# Substitutions in a minibinder for a Nudix hydrolase domain-containing protein

The target is a Nudix hydrolase domain-containing protein from Trebouxiophyceae.

Target sequence: MLSSLVPDVFASNPVQQPKEQVQIVDENNQPIGSASRKDMREQQLLHRCSFVITRNSQEQVLVQKRVHFKEIYPSFYDPAPGGVVGAGESYEKSAAREIEEEMGISGVSLVRCFEFLYRDKMAQHFGGVFSCVYDGPLRLDPQEVESAEWWDLQDVKKLLQDGPVSPDSKIAFERYLKDCCGGS

Starting binder: MSSRKFTAEELEALAIAIWALYFALEERGSDDAAFKEVMRMRRELRRLWREVDKERGYEDGYRAGRREPRR

Folding the sequences together gives this model.
Amino acid sequence: MLSSLVPDVFASNPVQQPKEQVQIVDENNQPIGSASRKDMREQQLLHRCSFVITRNSQEQVLVQKRVHFKEIYPSFYDPAPGGVVGAGESYEKSAAREIEEEMGISGVSLVRCFEFLYRDKMAQHFGGVFSCVYDGPLRLDPQEVESAEWWDLQDVKKLLQDGPVSPDSKIAFERYLKDCCGGS
Amino acid sequence: MSSRKFTAEELEALAIAIWALYFALEERGSDDAAFKEVMRMRRELRRLWREVDKERGYEDGYRAGRREPRR
């Protein structure tokens, strides 16, 4: 009976399963429980996301374009891509995991920048924002990322003004510009 | 009369327009009825993308195969 094991990604128990259970928090960003991703979205539960701004040694920004089949903001750009923080997962671990899974980035030092609270009619979450410097190759996850390209900072600023940028990514990157790049 | 099919480029432009409307409504503090209209447009956009993806060999937004798309 069980000898007819069909390979199933969910039957394999990978090292980490933070995506199945989302860290739920209170208004002070203190853990209060967990929920499935489905329940978190349906009940608009307050949770955590991590965001990573990636620069290279030429000071360019790695800008993702979301795949067209994403549920939220399909085909939008993310100069500060992010992901949901799993139950019991730290912001730092979530950030490192997301950039490795989505773009093949590893072996970088993540610098903690700031935290913000994001709310709209569909969602609410705290965002932990990090930055890193990376000059290596990319390996994009075709389930999440349509493209990822290095943009000059001037072009990213133009994208923020006129282009389709995910709103939480926009807030994260605009504050990063103000706090870290000298808003002149 | 058969309806005209959209190209992938046209659907990307529609996505941008629908979400630009969402952002404008958020900025103005619009009520729930306005946001329900945006959600209806988003659902219709998803339906249209399914037709385009079938023509390109995608299944439910994922290239033909038995891997389940992430949700």

Every structure and effect described here comes from comparing computed models of the complex, and none is measured.

## Helix 2 and the tail

Problem: With the starting binder as the reference, what does Arg56His do in its second helix?

Solution: Predicted binding is essentially unchanged. The arginine only grazes target His68, and the histidine finds no lasting partner, so there seems little to lose or gain. The reference stays.

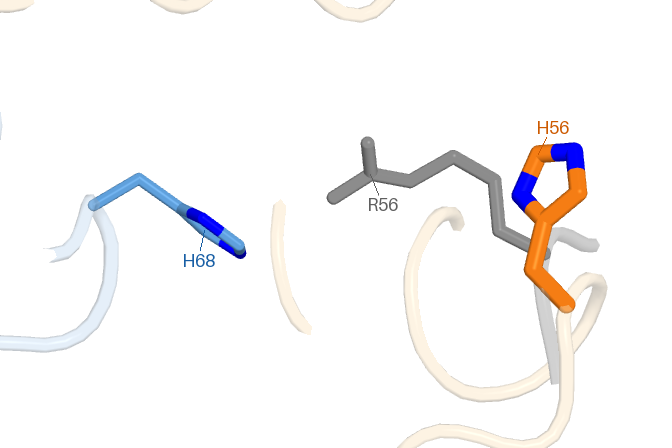
Arg56His beside target His68, with the old side chain gray, the new one orange and target residues blue. Here and below, any dashes link polar atoms that lie close in one sampled model; the text counts only contacts that most of the models share.

Problem: How does Asp60Ala, in the loop that forms the binder's tail, affect the interaction?

Solution: It is predicted to strengthen binding. The aspartate has no stable contact, whereas the alanine rests against target Phe69. A methyl group probably suits that aromatic ring better than a carboxylate, which prefers water. Although binder Arg70 loses its salt bridge to target Asp141, this design becomes the reference.

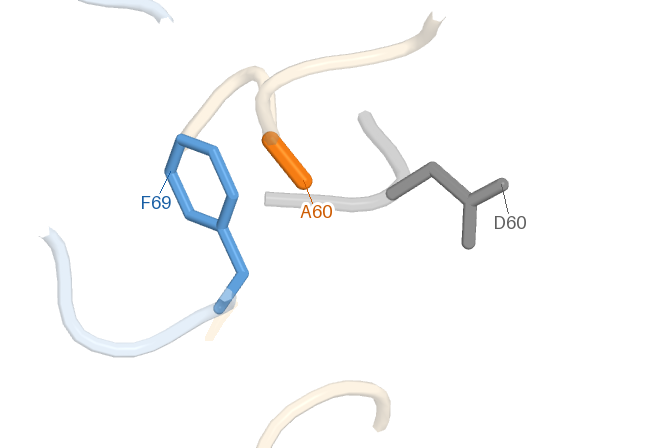
Asp60Ala and target Phe69, with the old binder laid onto the new pose.

Problem: Farther along the tail, what follows from the charge reversal Arg66Glu?

Solution: The calculation shows no clear preference. Neither side chain holds on to the target, which may be why the sign of the charge matters so little. The substitution is not kept.

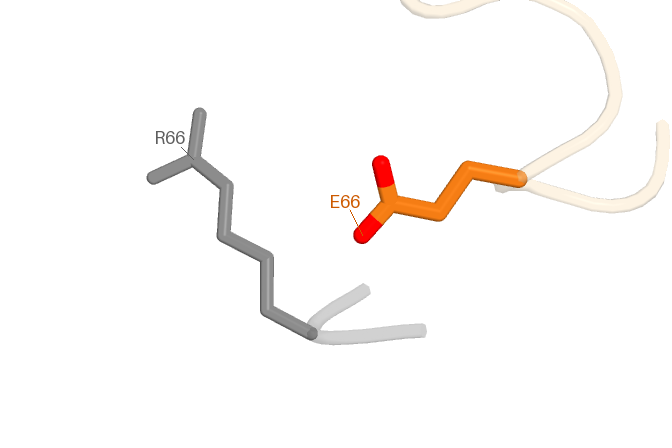
Arg66Glu, with no target residue near enough to draw.

Problem: What is the effect of Arg46Tyr in helix 2?

Solution: This substitution is expected to reduce affinity. The arginine hydrogen-bonds to the backbone of target Phe69 and Lys70, while the tyrosine only leans on Phe69. A long, flexible hydrogen-bond donor is well suited to reaching backbone carbonyls, and ring packing apparently cannot compensate. Arg46 remains.

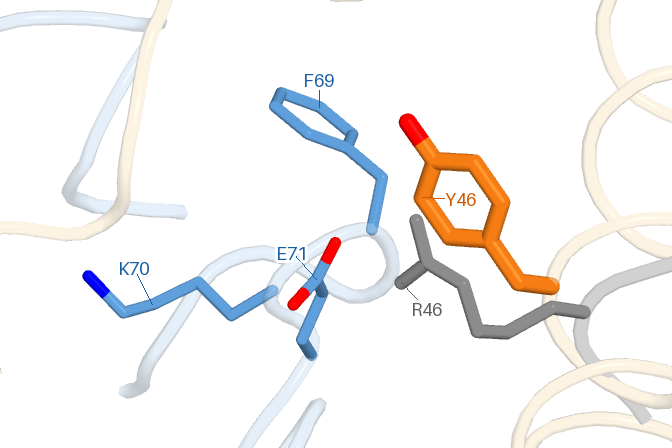
Arg46Tyr with target Phe69, Lys70 and Glu71.

Problem: What happens when the tail receives Arg63His and Arg66Leu together?

Solution: Predicted binding stays about level. Neither position has a persistent target contact before or after, consistent with the earlier tolerance at binder position 66. The reference is unchanged.

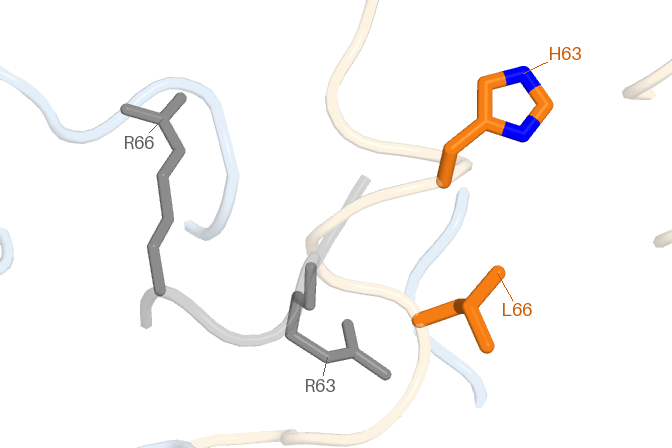
Arg63His and Arg66Leu, with no target residue close enough to show.

## Helix 1

Problem: How does the design respond to Trp19Leu in its first helix?

Solution: Predicted binding is far weaker. The tryptophan nestles against target Ile72, Tyr73, Pro74, Phe76 and Met122, a largely nonpolar patch. With leucine, the binder cannot be placed reliably, so its new contacts are unknown. Leucine is also hydrophobic, which suggests that the size and flat shape of the indole ring are what matter. Trp19 stays.

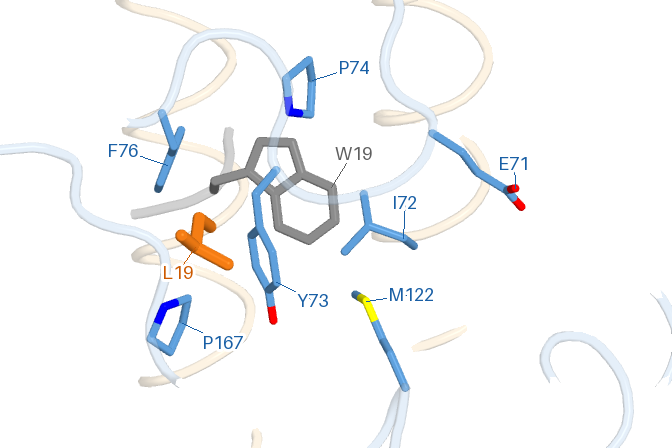
Trp19Leu among target residues including Ile72, Tyr73, Pro74, Phe76 and Met122.

Problem: What is the combined effect of Ala20Gln and Tyr22Phe, both in helix 1?

Solution: The pair is expected to enhance affinity. Ala20 has no regular partner, while the longer glutamine just reaches target Phe76, Gly163 and Pro164. At position 22, losing the hydroxyl removes hydrogen bonds to the backbone of target Lys121 and Met122, but the ring still lies against both and now meets Asp120. Binder Ile16 also gains contact with target Phe76.

Broader packing may outweigh the lost bonds, though neither substitution can be credited alone. Both enter the reference.

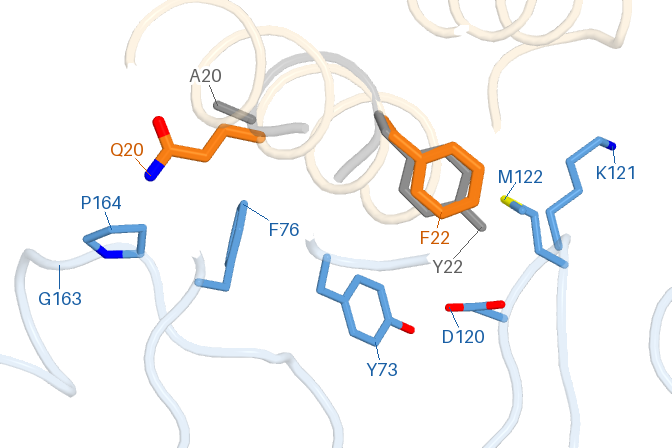
Ala20Gln and Tyr22Phe near target Phe76, Asp120, Lys121, Met122, Gly163 and Pro164.

Problem: What does the neighboring substitution Phe23Asn do?

Solution: It is favored by the calculation. The phenylalanine lies against target Tyr73, Phe76 and Pro167. Asparagine retains only Tyr73, but adds a hydrogen bond to it. Meanwhile, binder Gln20 settles onto target Phe76 and binder Phe22 reaches target Tyr73, although binder Arg70 comes near the like-charged target Arg66.

The small amide plausibly supplies a well-directed bond while letting its neighbors fit more closely. Asn23 is carried forward.

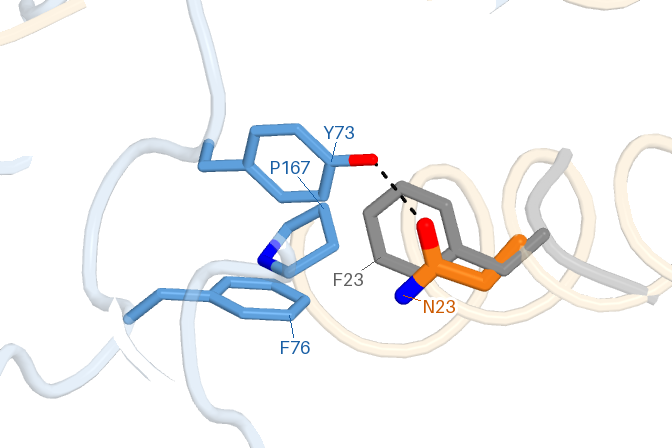
Phe23Asn with target Tyr73, Phe76 and Pro167.

## The His68 side and the tail

Problem: Back in helix 2, how does Trp49Tyr compare with the reference?

Solution: Predicted binding is weaker. Both rings sit against target His68, so the local contacts do not readily explain the difference, though the broader indole may cover the histidine better. Elsewhere, binder Phe22 loses its packing against target Lys121. Trp49 is retained.

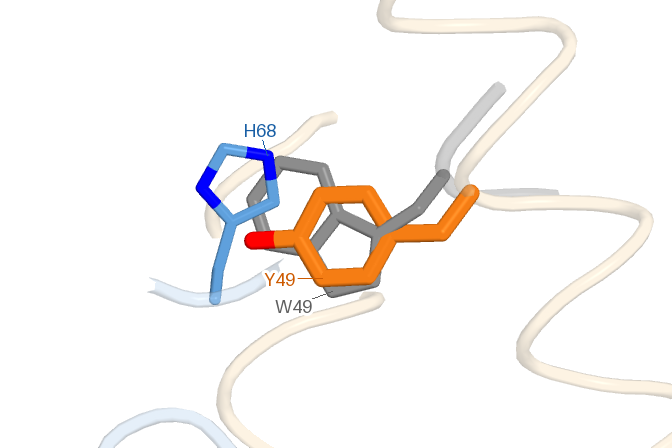
Trp49Tyr beside target His68.

Problem: What does Pro69Ser do near the tip of the binder's tail?

Solution: Expected affinity hardly moves. The proline brushes target Glu144, whereas the serine makes a backbone hydrogen bond to target Arg37. Binder Arg70 and Arg71 gain salt bridges to target Glu144 and Asp168, respectively. These new contacts bring no clear benefit, perhaps because the tail is too mobile to hold them firmly. The reference stands.

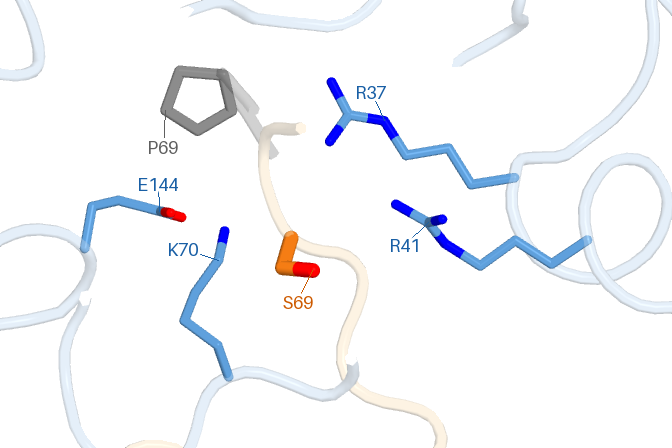
Pro69Ser with target Arg37, Arg41, Lys70 and Glu144, the old binder laid onto the new pose.

Problem: What is the result of Asp53Phe in helix 2?

Solution: It is predicted to weaken binding greatly. The aspartate both hydrogen-bonds to and packs against target His68, which the phenylalanine scarcely reaches. The binder shifts, and its Arg46 loses the bond to the target Phe69 backbone, its Tyr58 leaves target His68, and its Phe22 leaves target Tyr73.

New contacts from binder Glu12 and Ile16 to target Ser75 do not make up for this. A compact hydrogen-bond acceptor seems to help position the binder in a way that a bulky nonpolar ring cannot. Asp53 stays.

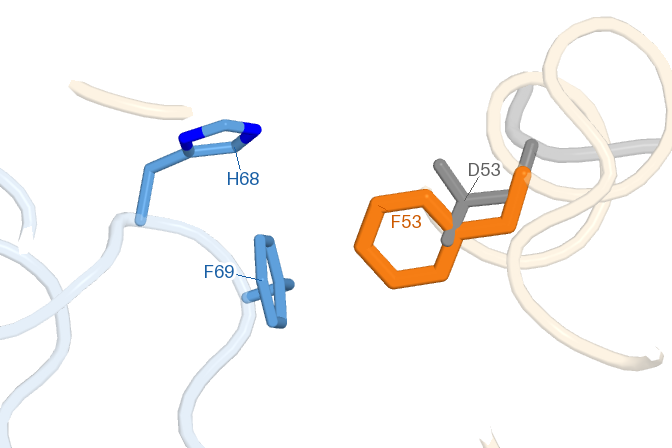
Asp53Phe with target His68 and Phe69, the old binder laid onto the new pose.

## The Asp120 side and the tip of the tail

Problem: How do Glu26Val in helix 1 and Trp49Met in helix 2 fare together?

Solution: The calculation disfavors the combination. Glu26 lies against target Asp120 and Lys121 and hydrogen-bonds to the Lys121 backbone, but places its negative charge near that of Asp120. Valine removes the charge and keeps only the Asp120 packing. Methionine, like the tryptophan it replaces, touches target His68.

Among other rearrangements, binder Phe22, Ala60 and Gly61 lose contacts with target Tyr73, Phe69 and Gln143, respectively. Either substitution could be responsible for the outcome, and neither is kept.

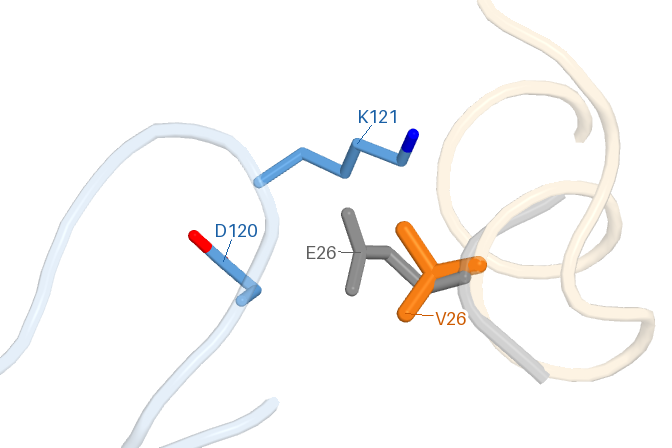
Glu26Val with target Asp120 and Lys121.

Problem: What effect does Arg70Phe have in the binder's tail?

Solution: Predicted binding is much the same. In the reference, the arginine forms a salt bridge with target Asp78 and touches target Pro81 and Gly82, while sitting near the positive target Arg66. Phenylalanine makes no lasting contact. The arginine's partners vary between models, suggesting that none contributes much. The reference does not change.

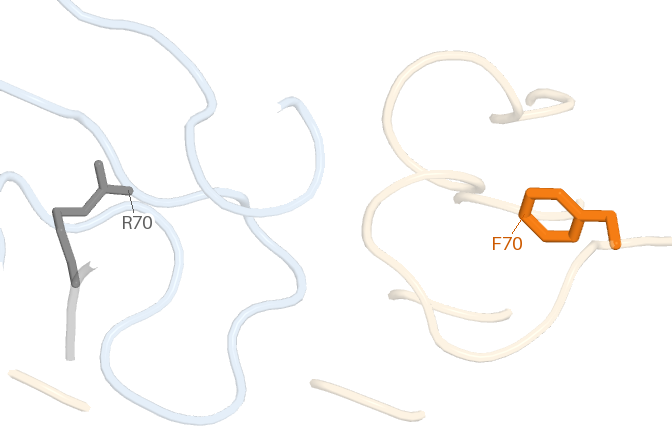
Arg70Phe, with no target residue within drawing range.

Problem: What comes of shortening a tail side chain with Glu68Asp?

Solution: No appreciable change in affinity is expected. The glutamate forms salt bridges with target Arg37, Arg41 and Lys70, but also approaches the like-charged target Glu71. Aspartate only packs against Arg37. Lost attraction and relieved repulsion may offset each other, or these tail contacts may simply be loose. Glu68 remains.

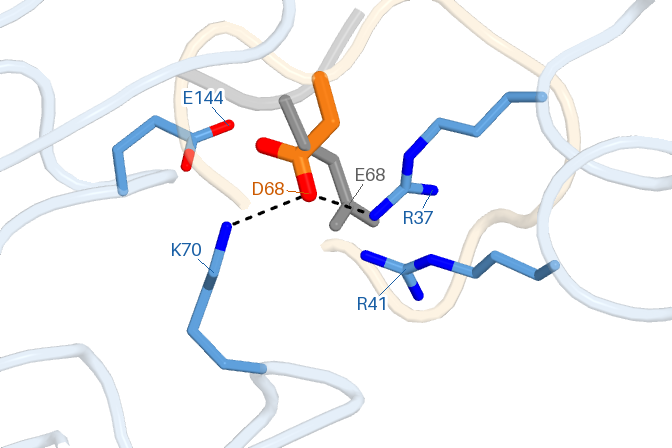
Glu68Asp with target Arg37, Arg41, Lys70 and Glu144.

Problem: How does Glu26Asn in helix 1 affect the design?

Solution: Predicted binding is stronger. Asparagine keeps the packing against target Asp120 and the hydrogen bond to the target Lys121 backbone, without the repelling charge. Valine also lacks the charge, but loses that bond and comes with a second substitution.

A neutral side chain that can still hydrogen-bond therefore seems to suit this spot. The pose also shifts and binder Arg70 is no longer near target Arg66, so the gain may not be wholly local. This design becomes the reference.

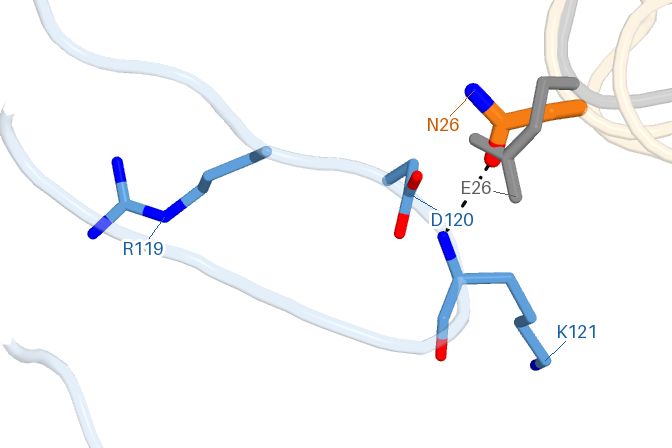
Glu26Asn with target Arg119, Asp120 and Lys121.

## What the target wants from a binder

The best design carries Ala20Gln, Tyr22Phe, Phe23Asn, Glu26Asn and Asp60Ala. Its predicted binding is far stronger than that of the starting binder, and its interface is modelled with confidence.

Final binder: MSSRKFTAEELEALAIAIWQLFNALNERGSDDAAFKEVMRMRRELRRLWREVDKERGYEAGYRAGRREPRR

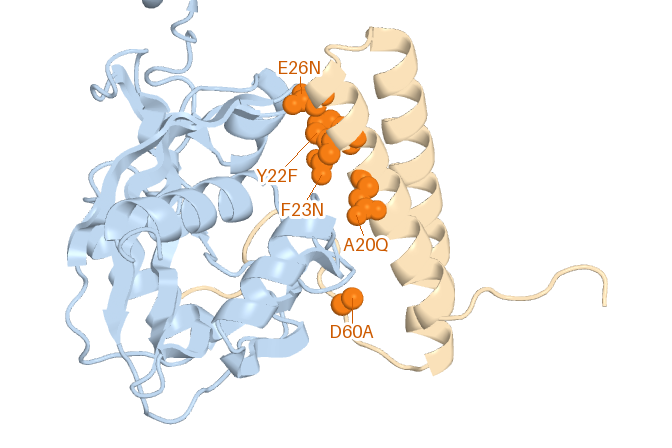
The final complex, with the target pale blue, the binder pale orange and the substituted side chains as orange spheres.

In binder helix 1, the predictions favor the large ring of Trp19 on the target patch formed by Ile72, Tyr73, Pro74, Phe76 and Met122. Nearby they favor small neutral amides, with binder Asn23 bonding to target Tyr73 and binder Asn26 to the target Lys121 backbone. Binder Gln20 and Phe22 are favored as a pair.

In binder helix 2, they favor the long donor Arg46 at the backbone of target Phe69 and Lys70, and the broad Trp49 and compact acceptor Asp53 at target His68. In the tail, the small nonpolar Ala60 suits target Phe69. Binder Glu12 and Asp32 form salt bridges with target Lys65 and Lys121, and binder Phe35 and Met39 add packing, but these positions are untested.

The calculations argue against smaller side chains at binder positions 19 and 49, rings that displace the hydrogen bonds at 46 and 53, and a negative charge facing target Asp120. They show little to gain from the substitutions tried at binder position 56 or from position 63 onward, even where salt bridges come and go.